Side-chain substitutions in a minibinder against a Verrucomicrobiota POTRA domain-containing protein

The site on this POTRA domain-containing protein from a Verrucomicrobiota bacterium posed a mixed chemical problem. Exposed aromatic and aliphatic groups lay among charged side chains, many of them arginines, so a binder had to cover nonpolar surface while accommodating the neighboring charges. All structures and effects described here came from a predictive model, not from measurement, and may not reflect real binding.

Target sequence: MVLFCAFIGDLSAADKIKINVRQSNAAIRRELLQLTPPGTSIEEVHSFLENRLYRDKEYSRIAGWPVRVSGASMIVALGRYYEARTLREAFFPFPTVVDATWRFDKQNKLRDIQVRRLVHGL

Starting binder sequence: DIIKIIILIDKLKELYPERYFAQRHIELVEEALARGGEGYEENKKKKKKWMKEYQETEYKIKNTEKELKKALNQ

Folding the sequences together gives this model.
């Protein structure tokens, strides 16, 4: 029974959706909007962020929860990657963090997602 | 000095997440203040707290980055 053995070893990691952060910002935004479409409630989005989405381990906290005002935003880091921009960085690379912001209307329904990259280093 | 470079990079890896989180909180509290309404005074206090955390962390980062640049040019 291959299913049972794979279930013990791999399925807890496979329960989370990991976004490929090396895609363009537009591609990441489209993928996230398929998972949480416009009109999704803020509570459903939070449940998705907490339980279904893989979040970067070092930058893992969900900013903006619990909701304090109508139309609040929530921000999470989707992941990070390292790239050398100079010969020196080939030996000591610095991260680029990719995050996303879920933005809600006054009825706390999702209206848009914005993706950005935060480059670190010298 | 390669050991100094490694130490400085490790320090930045600890500091960068702290700056990131402080910045995200500042963004969110500024959005709340711009809307006004309930909790305005509480949000002003939160903004002051997170601005202080950001400034202290940014100061450490900038000094560490300056030292790293210097060490890499030796």
């Amino acid at each position: 029974m291959v299913l049972f053995c794979a279930f013990i070893g791999d399925l807890s990691a496979a329960d989370k959706i990991k976004i490929n952060v090396r895609q363009s910002n537009a591609a990441i935004r489209r993928e996230l909007l398929q998972l949480t479409p416009p009109g999704t409630s803020i509570e459903e989005v939070h449940s998705f962020l907490e339980n279904r989405l893989y979040r970067d381990k070092e930058y893992s906290r969900i900013a903006g929860w619990p909701v304090r005002v109508s139309g609040a935003s929530m921000i999470v880091a989707l992941g990070r990657y390292y790239e050398a921009r100079t010969l020196r960085e080939a030996f000591f690379p610095f991260p680029t963090v990719v995050d996303a912001t879920w933005r809600f209307d006054k009825q706390n329904k999702l209206r848009d997602i914005q993706v950005r990259r935060l480059v670190h280093g010298l | 000095d390669i050991i100094k470079i490694i130490i400085l990079i490790d320090k930045l890896k600890e500091l960068y997440p702290e700056r990131y989180f402080a910045q995200r909180h500042i963004e969110l509290v500024e959005e709340a203040l711009a809307r006004g309404g309930e909790g305005y005074e509480e949000n002003k206090k939160k903004k002051k707290k997170w601005m202080k955390e950001y400034q202290e962390t940014e100061y450490k980062i900038k000094n560490t980055e300056k030292e790293l640049k210097k060490a890499l040019n030796q």

The 74-residue binder had two helices. In the starting model, the first ran from a hydrophobic loop around target Phe92 and Phe94 across the strands bearing Ile75, Asp99 and Arg116. The second contacted target Arg88, Phe94 and Leu122. Every substitution was made in the binder, and each trial was compared with the reference, the best design up to that point.

Trial 1. With lysine 13 to histidine and leucine 72 to tryptophan, binding was predicted to be improved. In the second helix, Leu72 had rested against target Arg88. The larger Trp72 also reached target Glu89, Phe94 and Leu122, and a backbone hydrogen bond formed with Arg88. In the first helix, His13 grazed target Tyr82, Pro93 and Pro95, where lysine had made no steady contact. Either change could have helped by covering more surface, and both entered the reference.

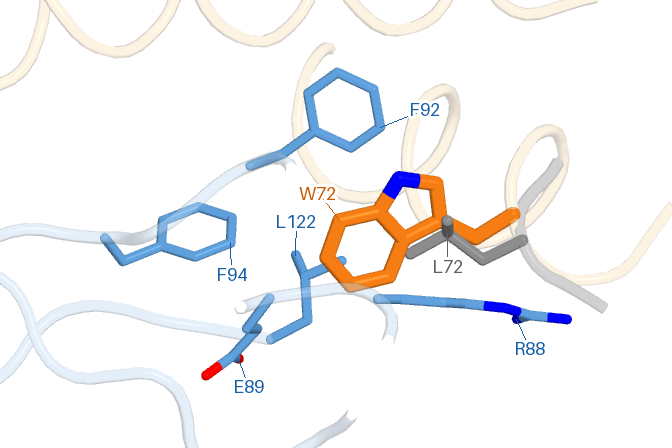
Leucine 72 to tryptophan near target Arg88, Glu89, Phe92, Phe94 and Leu122, with the old side chain gray, the new one orange and target residues blue. Dashes in these pictures mark polar contacts in a single prediction; only those that persist from model to model count as bonds in the text.

Trial 2. Glutamate 18 to aspartate and arginine 19 to isoleucine, set against the reference, were computed to be equivalent. The shorter acid kept the salt bridge to target Arg61, and position 19 remained only marginally in contact with target His120. The interface chemistry was largely conserved, and neither substitution was retained.

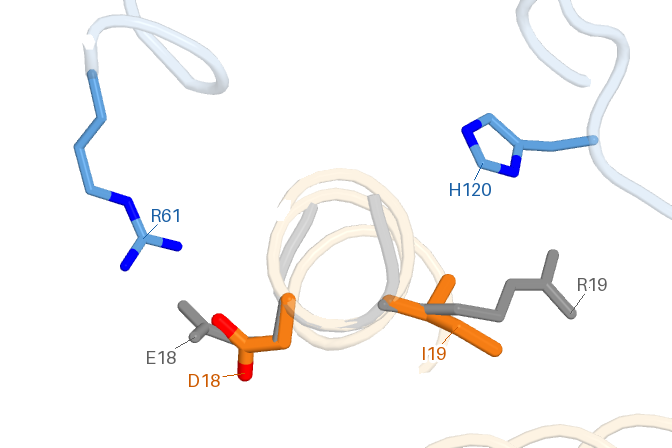
Glutamate 18 to aspartate and arginine 19 to isoleucine, with target Arg61 and His120.

Trial 3. Computationally, the binder carrying glutamate 18 to lysine and tryptophan 72 to leucine bound comparably to the reference. Lys18 gave up the salt bridge to target Arg61. Leu72 lost the backbone hydrogen bond and the wider reach of the indole, but lay against target Arg88 and Phe92. Neither the salt bridge nor the large ring appeared essential, and the reference stood.

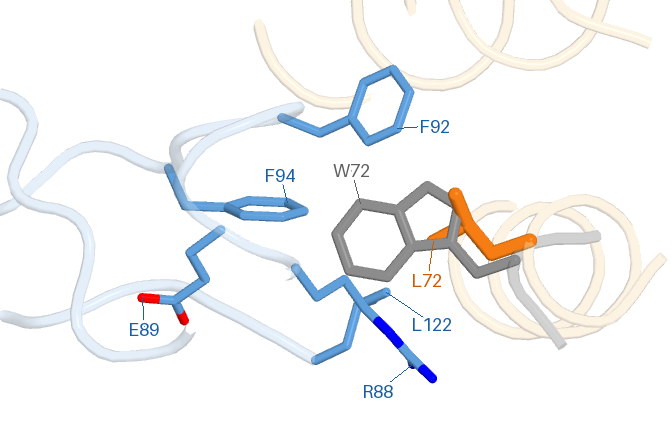
Tryptophan 72 to leucine, with target Arg88, Glu89, Phe92, Phe94 and Leu122.

Trial 4. Under tyrosine 16 to tryptophan and tryptophan 50 to tyrosine, predicted binding was improved. Trp16, in the first helix, kept the contacts with target Pro95 and His120 and added Phe94, while binder His13 gained a hydrogen bond to target Tyr82. Position 50, in the second helix, had no steady target contact in either form. Fuller coverage of the nonpolar patch by Trp16 was a plausible cause, though it was not tested alone. Both substitutions were carried forward.

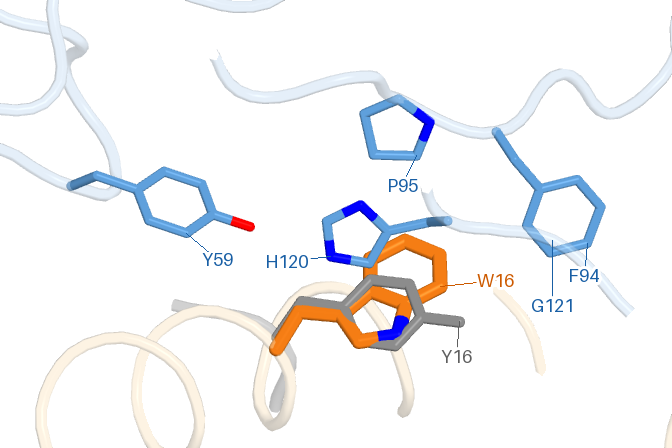
Tyrosine 16 to tryptophan, with target Tyr59, Phe94, Pro95, His120 and Gly121.

Trial 5. For isoleucine 7 to lysine with tryptophan 72 to leucine, the modelled result matched the reference. Position 7 stayed clear of the target. Leu72 held only target Phe92, losing Arg88, Glu89 and Phe94, which again suggested that a smaller hydrophobic residue sufficed. The pair was not adopted.

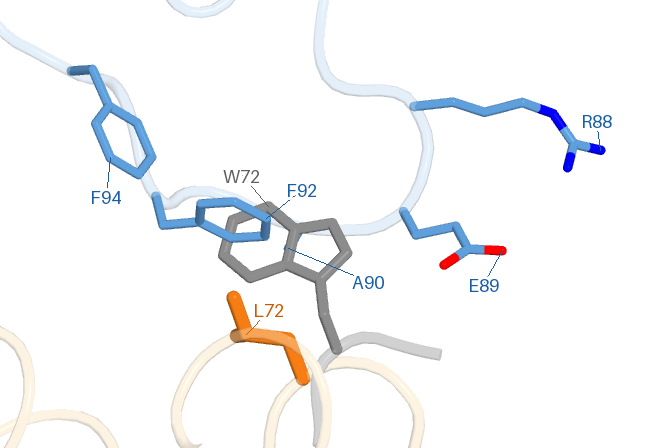
Tryptophan 72 to leucine, with target Arg88, Glu89, Ala90, Phe92 and Phe94.

Trial 6. In the model, the binder carrying isoleucine 6 to leucine and tryptophan 72 to leucine bound about as well as the reference. Either isomer at position 6 only brushed target Phe92, and Leu72 met target Arg88 and Phe92. Both positions remained nonpolar, which probably suited this loop. The reference was unchanged.

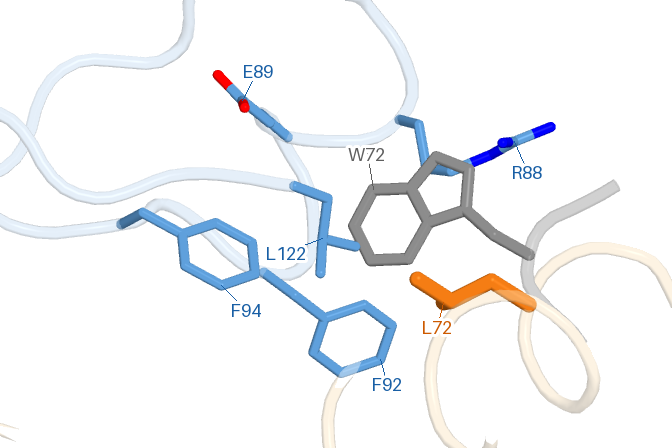
Tryptophan 72 to leucine, with target Arg88, Glu89, Phe92, Phe94 and Leu122.

Trial 7. With histidine 13 to lysine and lysine 69 to arginine, binding was predicted to be preserved. Lys13 lost the hydrogen bond to target Tyr82, and position 69 stayed at the fringe of target Leu122. Each substitution from trial 1 had now been reversed in some combination without an evident cost, so that gain could not be assigned to either. His13 and Lys69 were kept.

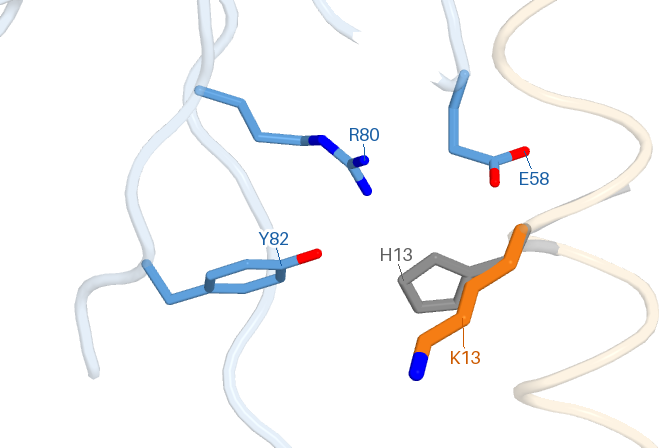
Histidine 13 to lysine, with target Glu58, Arg80 and Tyr82.

Trial 8. Glutamate 18 to lysine, histidine 25 to aspartate and arginine 35 to leucine, all in the first helix, were together computed to be better than the reference. Asp25 formed a salt bridge with target Arg61, where histidine had made no steady contact. Arg35 had skimmed the target loop from Val69 to Ala72, whereas Leu35 settled against Val69 and Gly71. Position 18 had no steady contact before or after in this comparison. The new charge pair and the nonpolar fit were both credible contributors, and all three substitutions entered the reference.

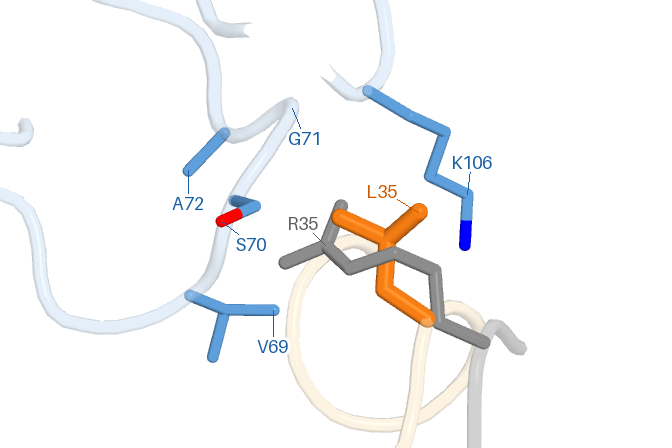
Arginine 35 to leucine, with target Val69, Ser70, Gly71, Ala72 and Lys106.

Trial 9. Computationally, the binder carrying glutamate 27 to tryptophan and asparagine 43 to aspartate bound far less favorably than the reference. In the first helix, Trp27 lay against target Ile75 and Arg116 but could not replace the glutamate's salt bridge to Arg116. In the second, Asp43 gained a salt bridge to target Arg68, and binder Phe21 meanwhile lost contact with target Arg61. Leaving Arg116 without its acidic partner may have outweighed the gains. The pair was discarded.

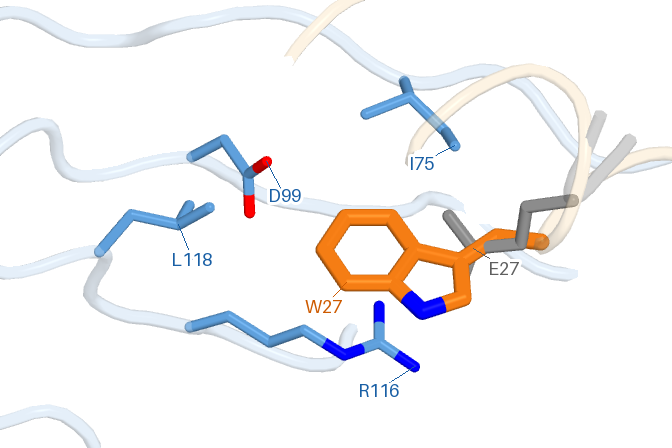
Glutamate 27 to tryptophan, with target Ile75, Asp99, Arg116 and Leu118.

Trial 10. Under phenylalanine 21 to methionine and asparagine 43 to arginine, predicted binding was impaired. The Phe21 ring had rested against target Tyr59 and Arg61, which the flexible methionine hardly reached. Position 43 remained peripheral, near target Val69. Loss of a flat aromatic face was a likely explanation, although the added positive charge could also have contributed. Neither substitution was kept.

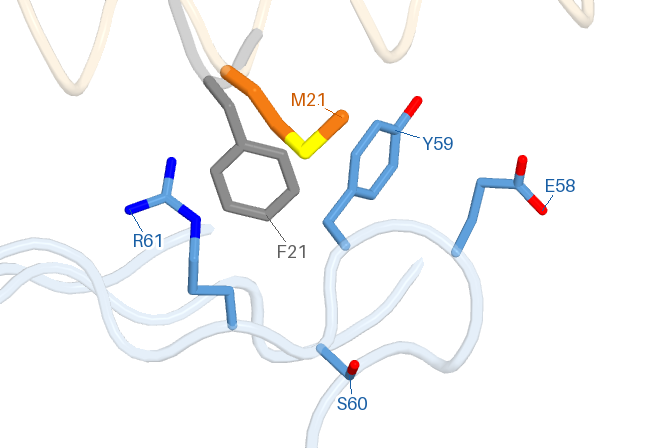
Phenylalanine 21 to methionine, with target Glu58, Tyr59, Ser60 and Arg61.

Trial 11. For tyrosine 20 to tryptophan, leucine 28 to phenylalanine and glutamate 42 to alanine, the modelled result was worse than the reference. Trp20 still hydrogen-bonded to target Asp99, but traded Leu118 for Ile75 and Val76. Phe28 left the leucine's seat on target Ala63, Ser73 and Ile75 for Gly64 and Ala72. Position 42 had no steady target contact. The larger rings may have fitted poorly over the target strands, and the reference stood.

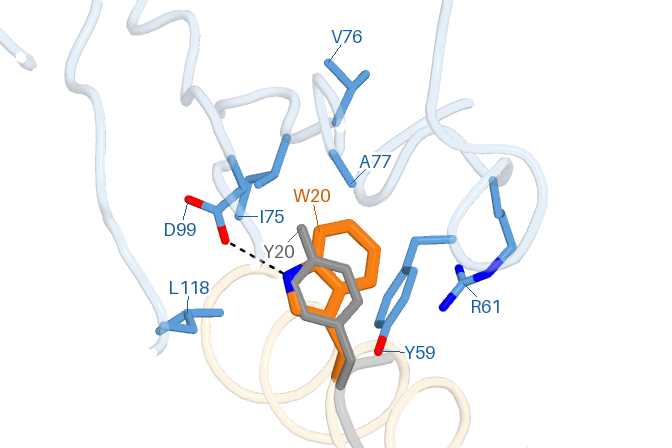
Tyrosine 20 to tryptophan, with target Tyr59, Arg61, Ile75, Val76, Ala77, Asp99 and Leu118.

Trial 12. In the model, the binder carrying leucine 28 to phenylalanine and glutamate 65 to leucine compared unfavorably with the reference. Phe28 again shifted to target Gly64 and Ala72. In the second helix, Leu65 met target Phe94 instead of Leu122, and binder Leu68 also lost Leu122. The repeated displacement suggested that an aromatic ring did not fit at position 28, though that substitution was never isolated. Both were set aside.

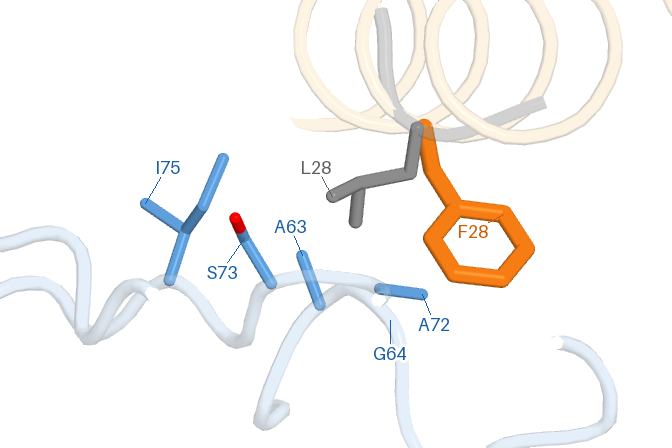
Leucine 28 to phenylalanine, with target Ala63, Gly64, Ala72, Ser73 and Ile75.

Trial 13. With leucine 28 to alanine and glutamate 31 to lysine, binding was predicted to be greatly impaired. Ala28 reached only target Gly64. Glu31 had hydrogen-bonded to the side chain and backbone of target Ser73 and formed a salt bridge with Arg103. Lys31 lost these bonds and placed a positive charge near target Arg103 and Arg111. Lost packing and charge repulsion probably acted together, and neither substitution was retained.

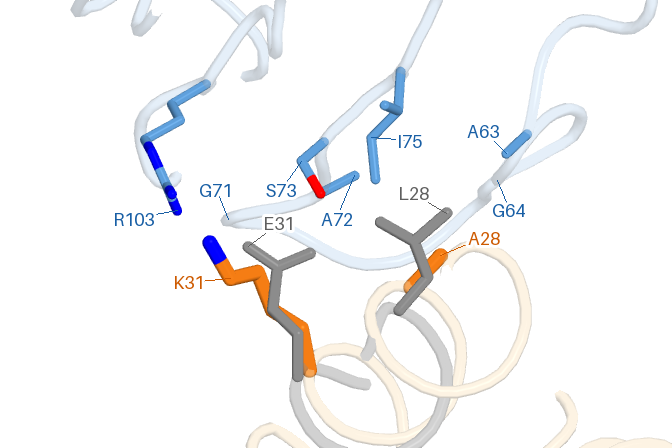
Leucine 28 to alanine and glutamate 31 to lysine, with target Ala63, Gly64, Gly71, Ala72, Ser73, Ile75 and Arg103.

Trial 14. Arginine 24 to valine, lysine 46 to tryptophan and tryptophan 72 to methionine were together computed to be equivalent to the reference. Val24 contacted target Ala63 and Ile75 and removed a positive charge near target Arg116. Trp46 likewise replaced a repulsion with packing against target Arg68. Met72, like leucine, met target Arg88 and Phe92. The contacts did not explain why relieving the repulsions brought no net gain. The reference was unchanged.

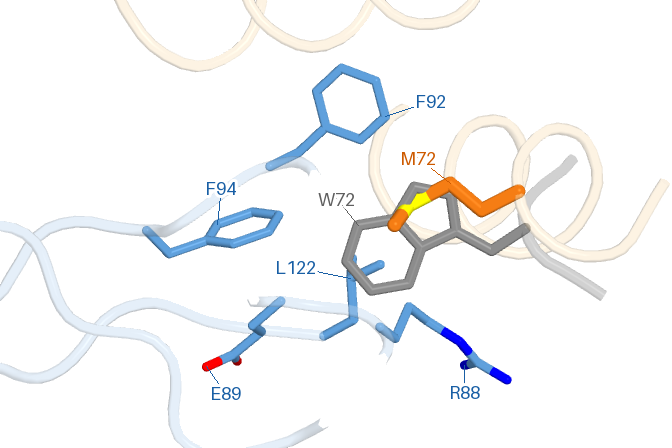
Tryptophan 72 to methionine, with target Arg88, Glu89, Phe92, Phe94 and Leu122.

Trial 15. Computationally, the binder carrying tyrosine 20 to phenylalanine, arginine 24 to proline and glutamate 65 to isoleucine bound much less favorably than the reference. Phe20 kept the tyrosine's packing but lacked the hydroxyl that had bonded to target Asp99. Pro24 made only slight contact with target Ala63 and Ile75, as did Ile65 with target Gly121 and Leu122. Proline may also have distorted the first helix, consistent with binder Glu31 losing its salt bridge to target Arg103. The set was discarded.

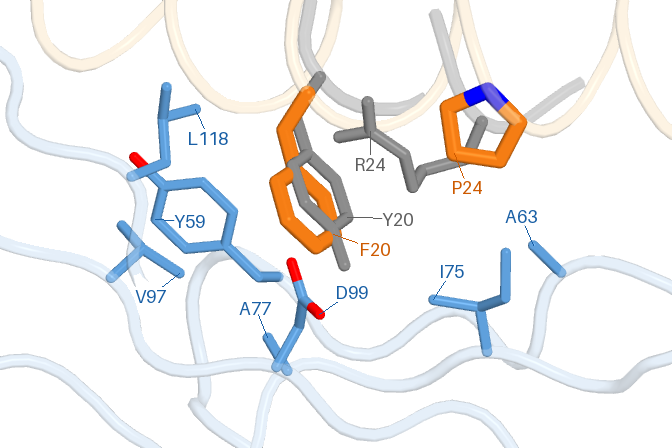
Tyrosine 20 to phenylalanine and arginine 24 to proline, with target Tyr59, Ala63, Ile75, Ala77, Val97, Asp99 and Leu118.

Trial 16. Under isoleucine 6 to tryptophan, tyrosine 20 to valine and lysine 69 to threonine, predicted binding was severely impaired. Val20 retained target Tyr59 and Leu118 but lost Ala77 and the hydrogen bond to Asp99. Trp6 still lay on target Phe92, and Thr69 stayed marginal to target Leu122. The contacts pointed to position 20 as the likeliest cause, and a new salt bridge from binder Arg24 to target Asp99 evidently did not compensate. None of the substitutions was kept.

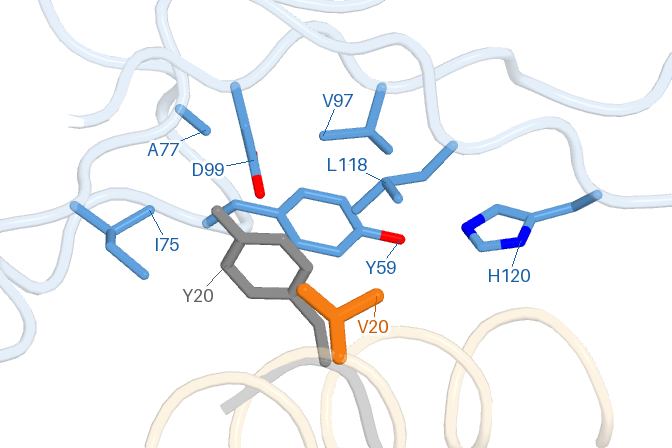
Tyrosine 20 to valine, with target Tyr59, Ile75, Ala77, Val97, Asp99, Leu118 and His120.

Trial 17. For tyrosine 20 to phenylalanine with arginine 24 to tyrosine, the modelled result was worse than the reference. Phe20 again lost the hydrogen bond to target Asp99. Tyr24 supplied one instead and lay against target Ala63 and Ile75, but a donor one helical turn away apparently did not substitute for the original. The reference stood.

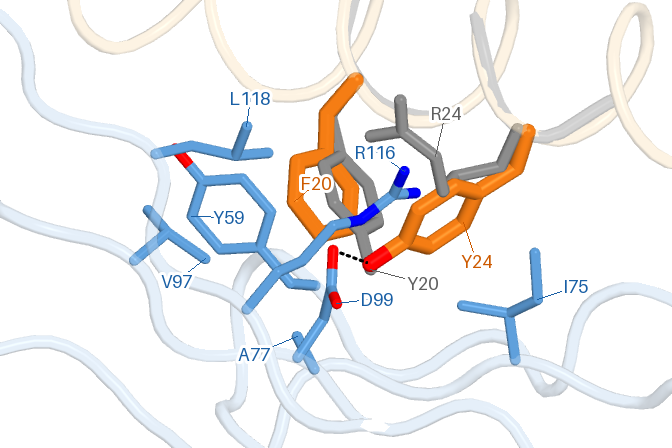
Tyrosine 20 to phenylalanine and arginine 24 to tyrosine, with target Tyr59, Ile75, Ala77, Val97, Asp99, Arg116 and Leu118.

The best design overall was that of trial 8, which combined His13, Trp16, Lys18, Asp25, Leu35, Tyr50 and Trp72. It was predicted to bind far better than the starting design, and its interface was modelled with confidence.

Final binder sequence: DIIKIIILIDKLHELWPKRYFAQRDIELVEEALALGGEGYEENKKKKKKYMKEYQETEYKIKNTEKELKKAWNQ

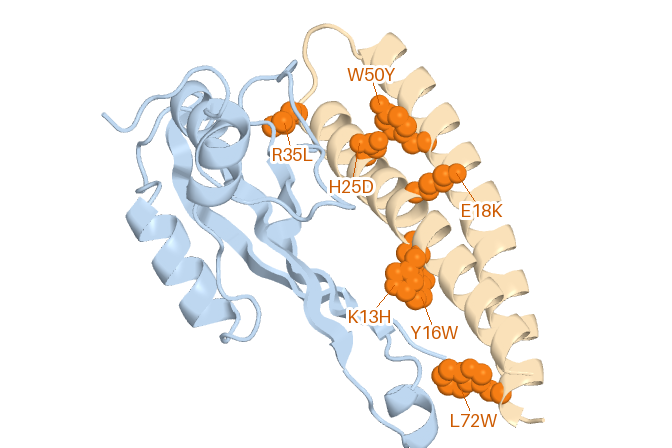
The final complex, with the target pale blue, the binder pale orange and side chains that differ from the start as orange spheres.

The predictions favored a binder whose first helix carried most of the interface, although every trial combined substitutions and single-position preferences remained inferences. At binder position 20 they favored tyrosine, which both covered target Tyr59, Ala77 and Leu118 and hydrogen-bonded to Asp99. They also favored aromatic rings at positions 16 and 21, against target Phe94 and Pro95 and against Tyr59 and Arg61, respectively. Medium-sized aliphatic side chains suited position 28, over target Ile75, and position 35, beside target Val69. Acids at positions 25, 27 and 31 complemented target Arg61, Arg116 and Arg103.

Around target Phe92, the favored designs kept nonpolar residues at binder positions 5, 6, 9 and 72, with tryptophan, leucine and methionine all tolerated at 72. Positions 7, 13, 18 and 19 appeared permissive. The predictions argued against replacing Tyr20 or Phe21, enlarging or shrinking Leu28, removing the acid at 27, reversing the charge at 31, or placing proline within the first helix.